Substitutions in a minibinder against a bacterial host attachment protein

The target is a bacterial host attachment protein, possibly a single domain of it.

Target sequence: MDKKVGVWLDHEKAFLVAIDGKKETRTMFPSDVENKTKSHGGYKYPGVAGGFEIVSEQKIERKRREHLKSWYRELIAELGKADRIFLLGPGSAKTEFLHEIENNRDLADKVVAVEPAEGKMTENQIAAAVKTFFGNSKAGEAVPQYRKAPGT

Starting minibinder: MDRLDRLLREGVELMRRGRFRDREERREFVRRFLRERGIEVDDDLEEYIRRLMDRFEEPAIIFFFLKQFLRRRARRRQ

Predicted complex (target, then binder):
Amino acid sequence: MDKKVGVWLDHEKAFLVAIDGKKETRTMFPSDVENKTKSHGGYKYPGVAGGFEIVSEQKIERKRREHLKSWYRELIAELGKADRIFLLGPGSAKTEFLHEIENNRDLADKVVAVEPAEGKMTENQIAAAVKTFFGNSKAGEAVPQYRKAPGT
Amino acid sequence: MDRLDRLLREGVELMRRGRFRDREERREFVRRFLRERGIEVDDDLEEYIRRLMDRFEEPAIIFFFLKQFLRRRARRRQ
Repeated sequence: MDKKVGVWLDHEKAFLVAIDGKKETRTMFPSDVENKTKSHGGYKYPGVAGGFEIVSEQKIERKRREHLKSWYRELIAELGKADRIFLLGPGSAKTEFLHEIENNRDLADKVVAVEPAEGKMTENQIAAAVKTFFGNSKAGEAVPQYRKAPGT
Repeated sequence: MDRLDRLLREGVELMRRGRFRDREERREFVRRFLRERGIEVDDDLEEYIRRLMDRFEEPAIIFFFLKQFLRRRARRRQ
């Protein structure tokens, strides 16, 4: 069986569309990064010299990145035994996720394309995009050929 | 693997910092980067780089697919 998985993601959620034969499954995974990082919002505390030290934006951003990395690893576990993976989405989440996928060599070989997408897509629009990608003969053209063609 | 991963990660960073007049200079940077690091750029890889960089702008995506191509080429040559 050839299990195909499309992953639409931004920094707030991932929507997985798994196609296994005629069976289609759709699952949404929130990152919760905004709620968790805002819940640990900074406040002032006394400094060594008797002043106040403001919690730096660098510390908040580092915690945000750590939460996102953990979430990407959870998404990787949810990809399971996919045979082909299509990533799409707005902004940098897809390339950050791709970077985490590279740590899993078996899955890295299964990524066939990474495309930009609109930030506001409905679940039906995402599922349609994934089905169009995997049903289109151009999907084979988007995946670079690994075999040498005669005479080229 | 570890060596190829490090080399291509370096390529991503250099391409992000680089300034290129046009698309051909950008593609030539990639070809030169690979050659300077002992990676053969045969006709198949040259064509693949062209198609890949016509399709994708983001260095991380470009070098991701380059890595997969090179790993598969190495397996075929064994």

All structures and binding effects described here are computed predictions, with no experimental measurements behind them.

Mutant 1. Changing binder isoleucine 61 to leucine and arginine 72 to leucine gives a design that ranks far lower than the template, the best design so far and for now the starting sequence. Both positions lie in helix 4, where Ile61 rests against the target's Thr95 and Val114 and Arg72 hydrogen-bonds to the backbone of target Asp109. The mutant cannot be placed reliably on the target. Leucine branches differently from isoleucine and lacks arginine's hydrogen-bonding side chain, so either substitution could be responsible.

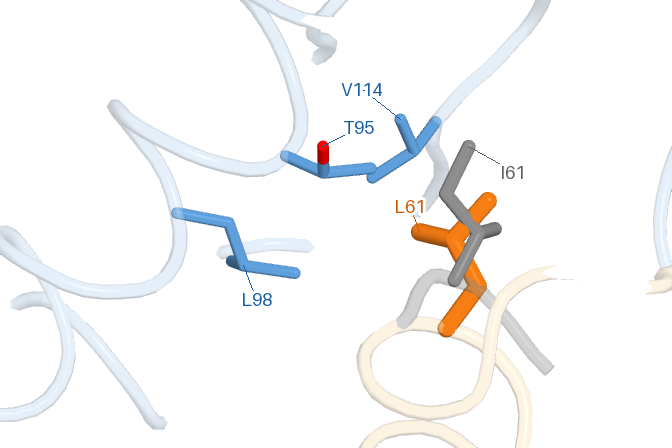
Isoleucine 61 to leucine near target Thr95, Leu98 and Val114, with the old side chain gray, the new one orange and target residues blue. The close-ups each come from a single predicted structure, whose polar contacts are dashed; the text follows the consensus of the predictions, so the two can differ.

Mutant 2. With phenylalanine 64 to leucine, the predicted effect is strongly negative. The Phe64 ring extends from binder helix 4 into a site formed by target Leu98, Glu102, Ala108 and Val111, and the mutant has no dependable binding position. Leucine is also hydrophobic, so the size or flat shape of the ring probably matters too.

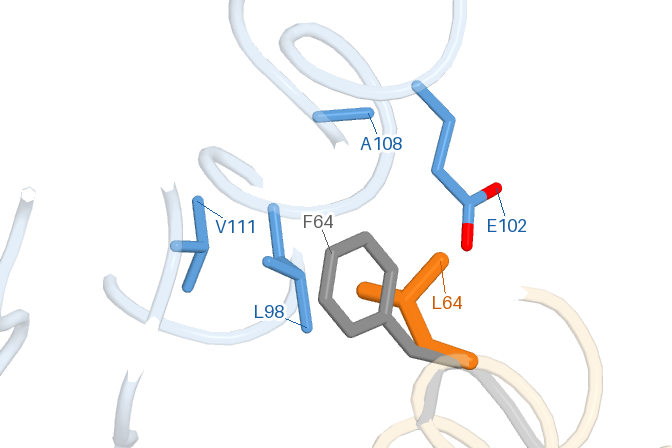
Phenylalanine 64 to leucine, overlaid on the earlier pose, with target Leu98, Glu102, Ala108 and Val111.

Mutant 3. Arginine 9 to glutamate leaves the ranking about the same. This residue in binder helix 1 only grazes target His99, before and after. Even a charge reversal can pass unnoticed at the edge of an interface. The template keeps Arg9.

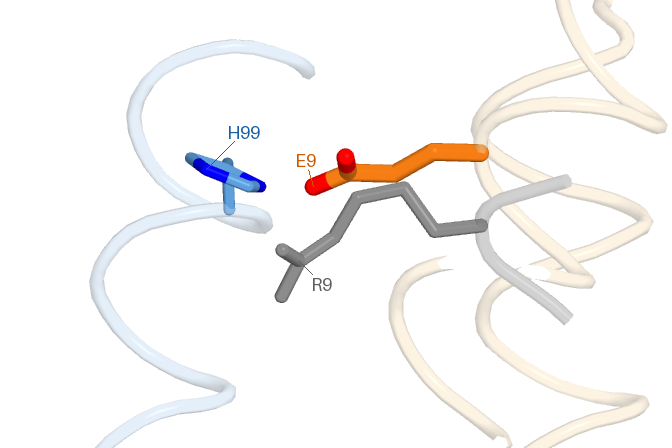
Arginine 9 to glutamate beside target His99.

Mutant 4. Aspartate 44 to asparagine, combined with arginine 55 to aspartate, makes a much poorer predicted binder. Asp44, in binder helix 3, just brushes target Lys148, while Arg55, in the following loop, forms a salt bridge with target Glu115. The mutant's placement is uncertain. Replacing an attractive pair with two negative charges is the likelier cause, although the substitutions are not tested separately.

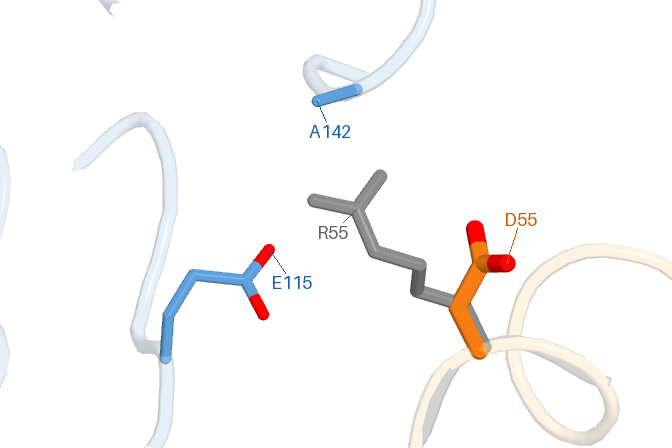
Arginine 55 to aspartate, overlaid on the earlier pose, with target Glu115 and Ala142.

Mutant 5. The design with lysine 67 to asparagine ranks worse. Lys67 reaches from binder helix 4 to make a salt bridge with target Glu102, on the rim of the site that holds Phe64. Asparagine is shorter and neutral, so it cannot replace that pairing, which may be why no convincing complex emerges.

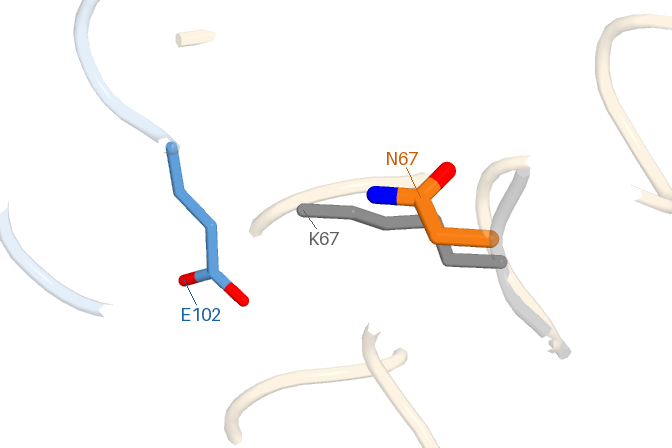
Lysine 67 to asparagine beside target Glu102.

Mutant 6. Glutamine 68 to threonine has a negative predicted effect. Gln68, also in binder helix 4, lies against target Ala108, and with threonine the binder's position becomes doubtful. The shorter, branched side chain may cover that surface less well in this sequence. The template remains the starting design.

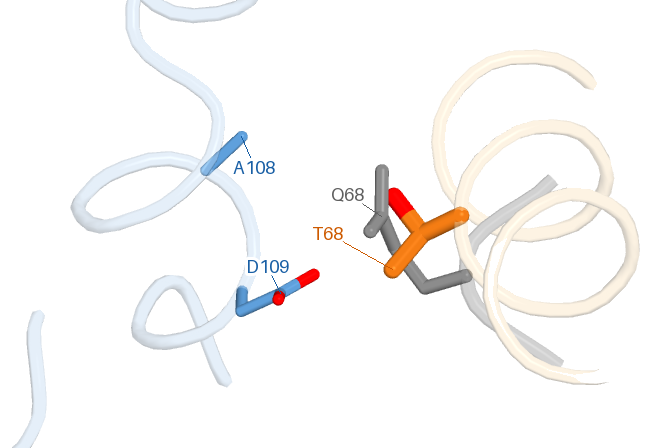
Glutamine 68 to threonine near target Ala108 and Asp109.

Mutant 7. Changing leucine 8 to methionine makes no real difference to the ranking. Neither side chain, in binder helix 1, keeps contact with the target, and both are hydrophobic and similar in size. A hydrogen bond appears elsewhere, between binder Gln68 and target Asp109, but brings no clear benefit. The substitution is not kept.

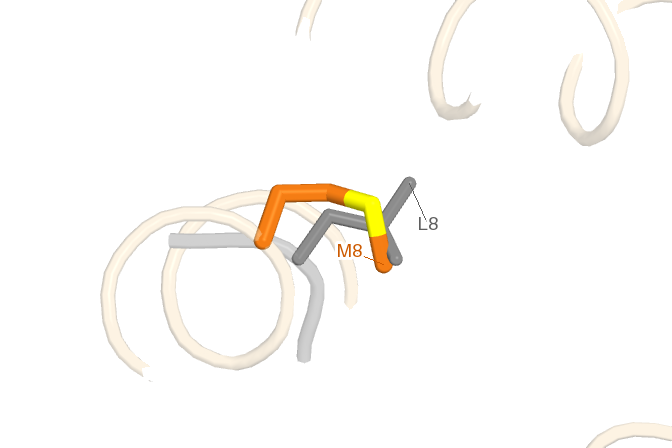
Leucine 8 to methionine, with no target residue close enough to draw.

Mutant 8. Phenylalanine 64 to histidine ranks lower than the template. The helix 4 contacts with target Leu98, Glu102, Ala108 and Val111 give way to an unresolved binding position. Histidine retains a flat ring, perhaps why the penalty is milder than with leucine, but its ring is smaller and more polar. The site seems to prefer a side chain that is both broad and nonpolar.

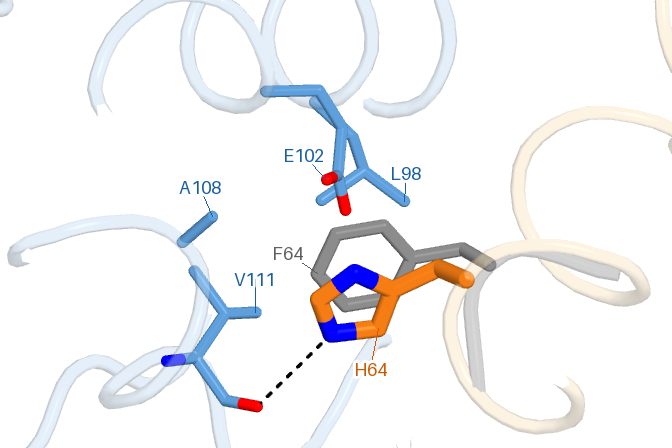
Phenylalanine 64 to histidine among target Leu98, Glu102, Ala108 and Val111.

Mutant 9. Phenylalanine 56 to tyrosine together with glutamine 68 to threonine yields a better predicted binder. In the loop before helix 4, Phe56 only skims target Val114 and Glu115, whereas Tyr56 hydrogen-bonds to the backbone of Val114. Thr68 makes faint contact with target Ala108 and Asp109, in place of glutamine's firmer contact with Ala108, and binder Arg71 gains a salt bridge with Asp109.

Tyrosine's added hydroxyl is well suited to an exposed backbone group on a target strand. Since Thr68 alone ranks worse, Tyr56 is the likely source of the gain, though the two could depend on each other. Both substitutions enter the template.

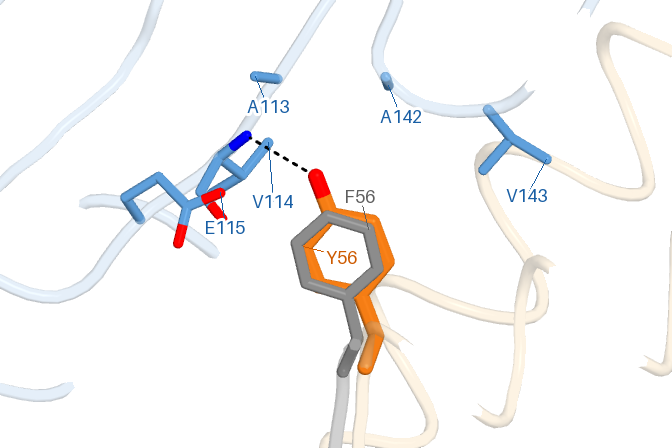
Phenylalanine 56 to tyrosine with target Ala113, Val114, Glu115, Ala142 and Val143.

Mutant 10. Arginine 9 to glutamate, made this time on the new template, ranks higher. Arg9 has no persistent target contact here, Glu9 reaches from helix 1 to touch target His99 lightly, and the salt bridge between binder Arg71 and target Asp109 disappears. These contacts do not explain the gain. Compared with mutant 3, the result shows that a substitution's effect can depend on the surrounding sequence. Glu9 is carried forward.

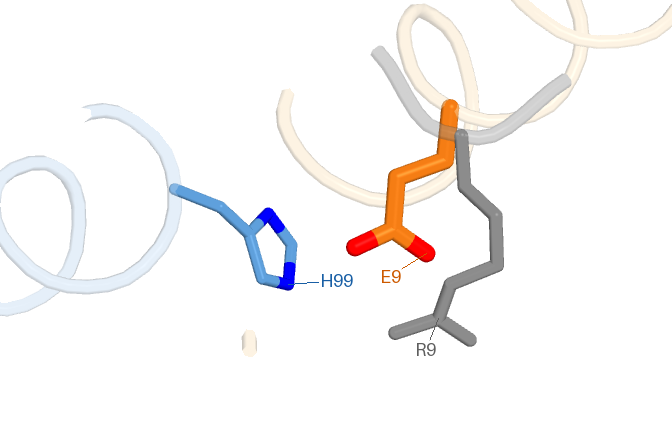
Arginine 9 to glutamate next to target His99.

Mutant 11. The predicted effect of phenylalanine 64 to threonine is strongly negative. Without the helix 4 ring against target Leu98, Glu102, Ala108 and Val111, the binder finds no credible placement. Threonine is small and partly polar, and would presumably leave much of the site empty. Like leucine and histidine, it lacks phenylalanine's broad hydrophobic face.

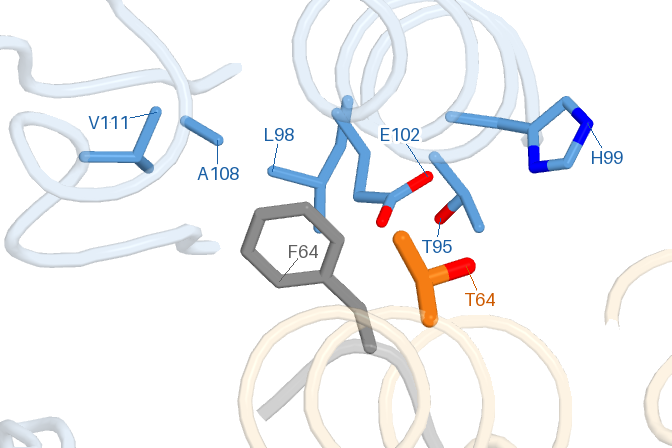
Phenylalanine 64 to threonine with target Thr95, Leu98, His99, Glu102, Ala108 and Val111.

Mutant 12. With arginine 72 to isoleucine, the design ranks much worse. In the current template, Arg72 on helix 4 leans against target Tyr146. The mutant sits on the target differently, with Ile72 against Ala117 and Glu118. These new contacts belong to another arrangement and do not compensate, suggesting that arginine's length or charge helps hold the original one.

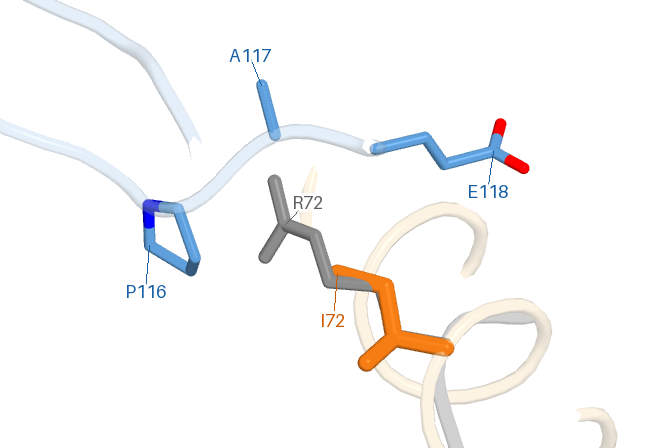
Arginine 72 to isoleucine, with the old binder overlaid on the new pose, near target Pro116, Ala117 and Glu118.

Mutant 13. Glutamate 9 to asparagine plus tyrosine 48 to glutamate ranks far below the template. Binder Glu9 has only its light contact with target His99, while Tyr48, in helix 3, lies against target Val143 and Pro144. No trustworthy complex is predicted. A charge next to those nonpolar residues could be costly, but so could giving up Glu9, and this pair cannot separate the two effects.

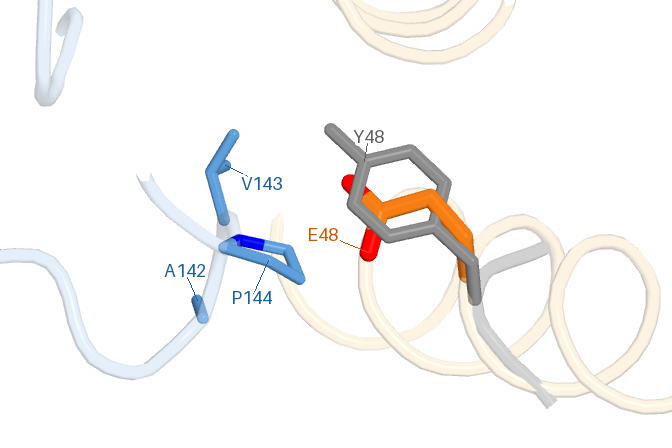
Tyrosine 48 to glutamate, overlaid on the earlier pose, with target Ala142, Val143 and Pro144.

Mutant 14. Combining glutamate 58 to proline with phenylalanine 65 to asparagine produces a far poorer predicted binder. Glu58, in the binder's loop, scarcely meets target Thr95, but Phe65, in helix 4, covers target Val111, Val112, Ala113, Val114 and Val143. The mutant has no well-defined position. A small polar amide is a poor match for so hydrophobic a patch, though proline might also distort the loop, so the cause remains shared or uncertain.

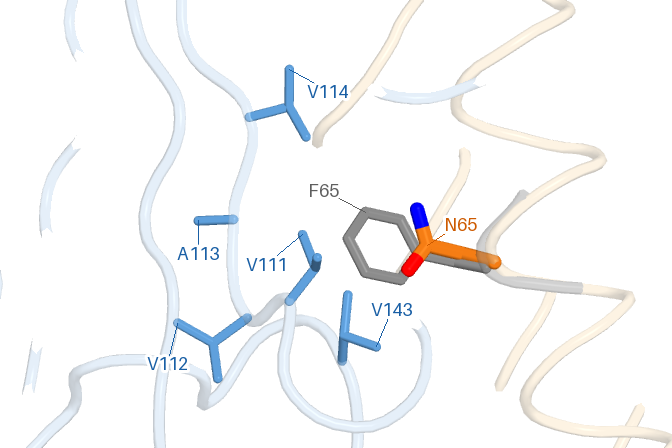
Phenylalanine 65 to asparagine, overlaid on the earlier pose, with target Val111, Val112, Ala113, Val114 and Val143.

Mutant 15. Phenylalanine 29 to tyrosine ranks level with the template. Position 29, in binder helix 2, has no lasting target contact with either ring, so the extra hydroxyl gains no partner across the interface. Binder Phe65 loses its contact with target Val143, at no evident cost. Phe29 stays.

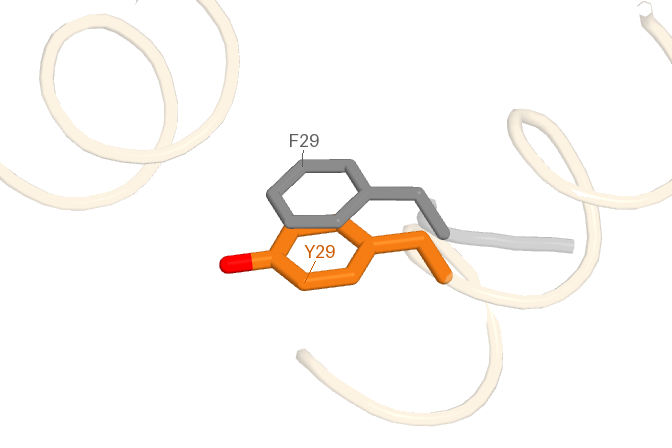
Phenylalanine 29 to tyrosine, with no target residue near enough to show.

Mutant 16. For arginine 51 to serine, the predicted effect is neutral. Arg51, in binder helix 3, hydrogen-bonds to the backbone of target Glu141, whereas the much shorter serine makes no regular target contact. Meanwhile binder Thr68 settles against target Ala108. The lost bond may contribute little, or the new contact may offset it. The template is unchanged.

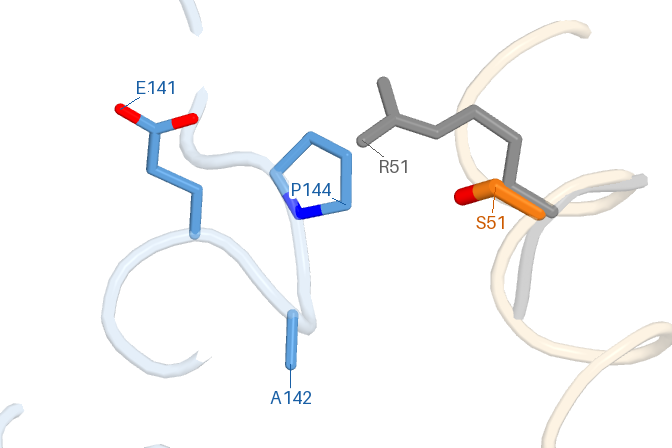
Arginine 51 to serine near target Glu141, Ala142 and Pro144.

Mutant 17. Arginine 72 to alanine ranks far lower. Alanine removes both the charge and the reach of the helix 4 side chain that meets target Tyr146, and the binder's placement becomes unreliable. Since the bulkier isoleucine also fares badly, this position probably needs something that a shorter nonpolar residue cannot supply.

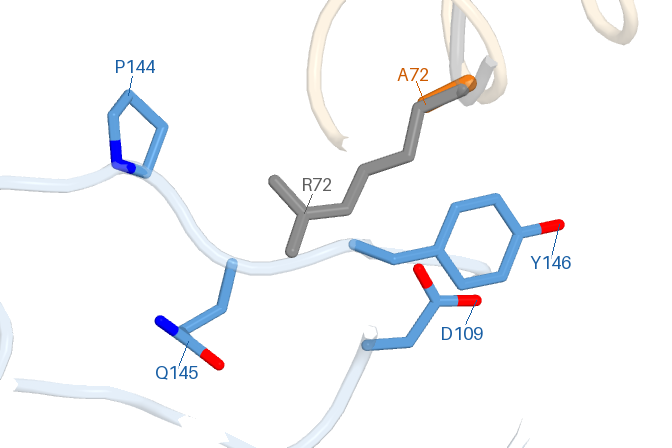
Arginine 72 to alanine, overlaid on the earlier pose, with target Asp109, Pro144, Gln145 and Tyr146.

Mutant 18. Tyrosine 48 to valine ranks far better. Tyr48, in binder helix 3, rests against target Val143 and Pro144, while Val48 has no sustained target contact. New interactions appear elsewhere: binder Asp5 forms a salt bridge with target Arg105, Leu52 meets target Ala142, and Arg55 hydrogen-bonds to the backbone of target Gly140. Removing the bulky ring may let the binder and this target loop settle together more favorably. Glutamate also removes the ring in mutant 13, but it adds a charge and comes with a second substitution. Val48 joins the template.

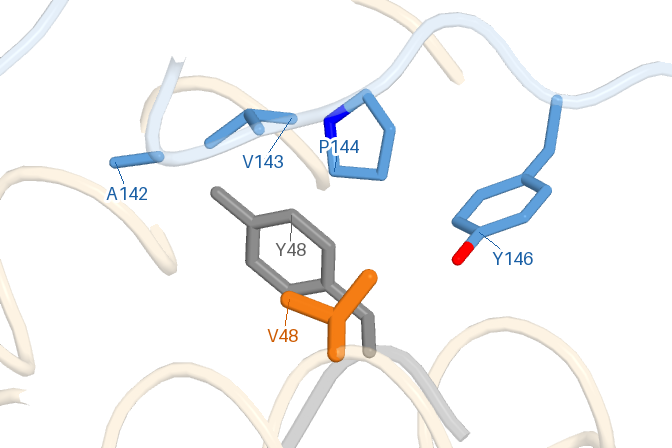
Tyrosine 48 to valine near target Ala142, Val143, Pro144 and Tyr146.

Mutant 18 is the best design overall, ranking far higher than the start, with a confidently predicted interface. It carries arginine 9 to glutamate, tyrosine 48 to valine, phenylalanine 56 to tyrosine and glutamine 68 to threonine.

Final minibinder: MDRLDRLLEEGVELMRRGRFRDREERREFVRRFLRERGIEVDDDLEEVIRRLMDRYEEPAIIFFFLKTFLRRRARRRQ

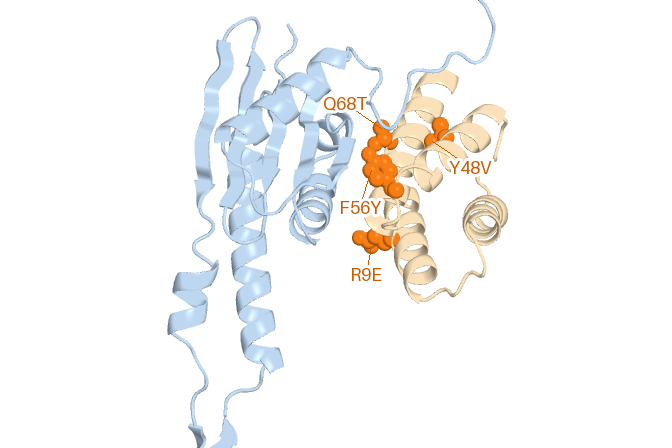
The whole final complex, with the target pale blue, the binder pale orange and side chains that differ from the start as orange spheres.

The predictions favor a hydrophobic center on binder helix 4. Phe64 occupies the target site formed by Leu98, Glu102, Ala108 and Val111, and every smaller or more polar replacement tried ranks lower. Phe65 covers target Val111 through Val114, along with Ala142 and Val143, and Ile61 meets target Thr95 and Val114. Both look worth keeping, although each is changed only alongside another residue. Binder Leu52, Thr68 and Phe69 add contact with the target loop at Ala142 and Val143.

Around that center, the predictions favor long, positive side chains facing the target's acidic residues: Lys67 to Glu102, Arg55 to Glu115, and Arg72 and Arg75 to Asp109. Single substitutions support this at positions 67 and 72. In the final model, the charges run the other way at target Arg105, which pairs with binder Asp2 and Asp5. Tyrosine at binder position 56 supplies both a ring and a hydrogen bond to the target's Val114 backbone. Valine is preferred to tyrosine at 48, and Glu9 helps once Tyr56 and Thr68 are present.

The changes to avoid, on these predictions, are shrinking Phe64, putting a shorter, uncharged residue at 67 or 72, and introducing Thr68 by itself. A polar residue at 65 or an acidic one at 48 or 55 also looks risky, though that evidence comes only from paired substitutions.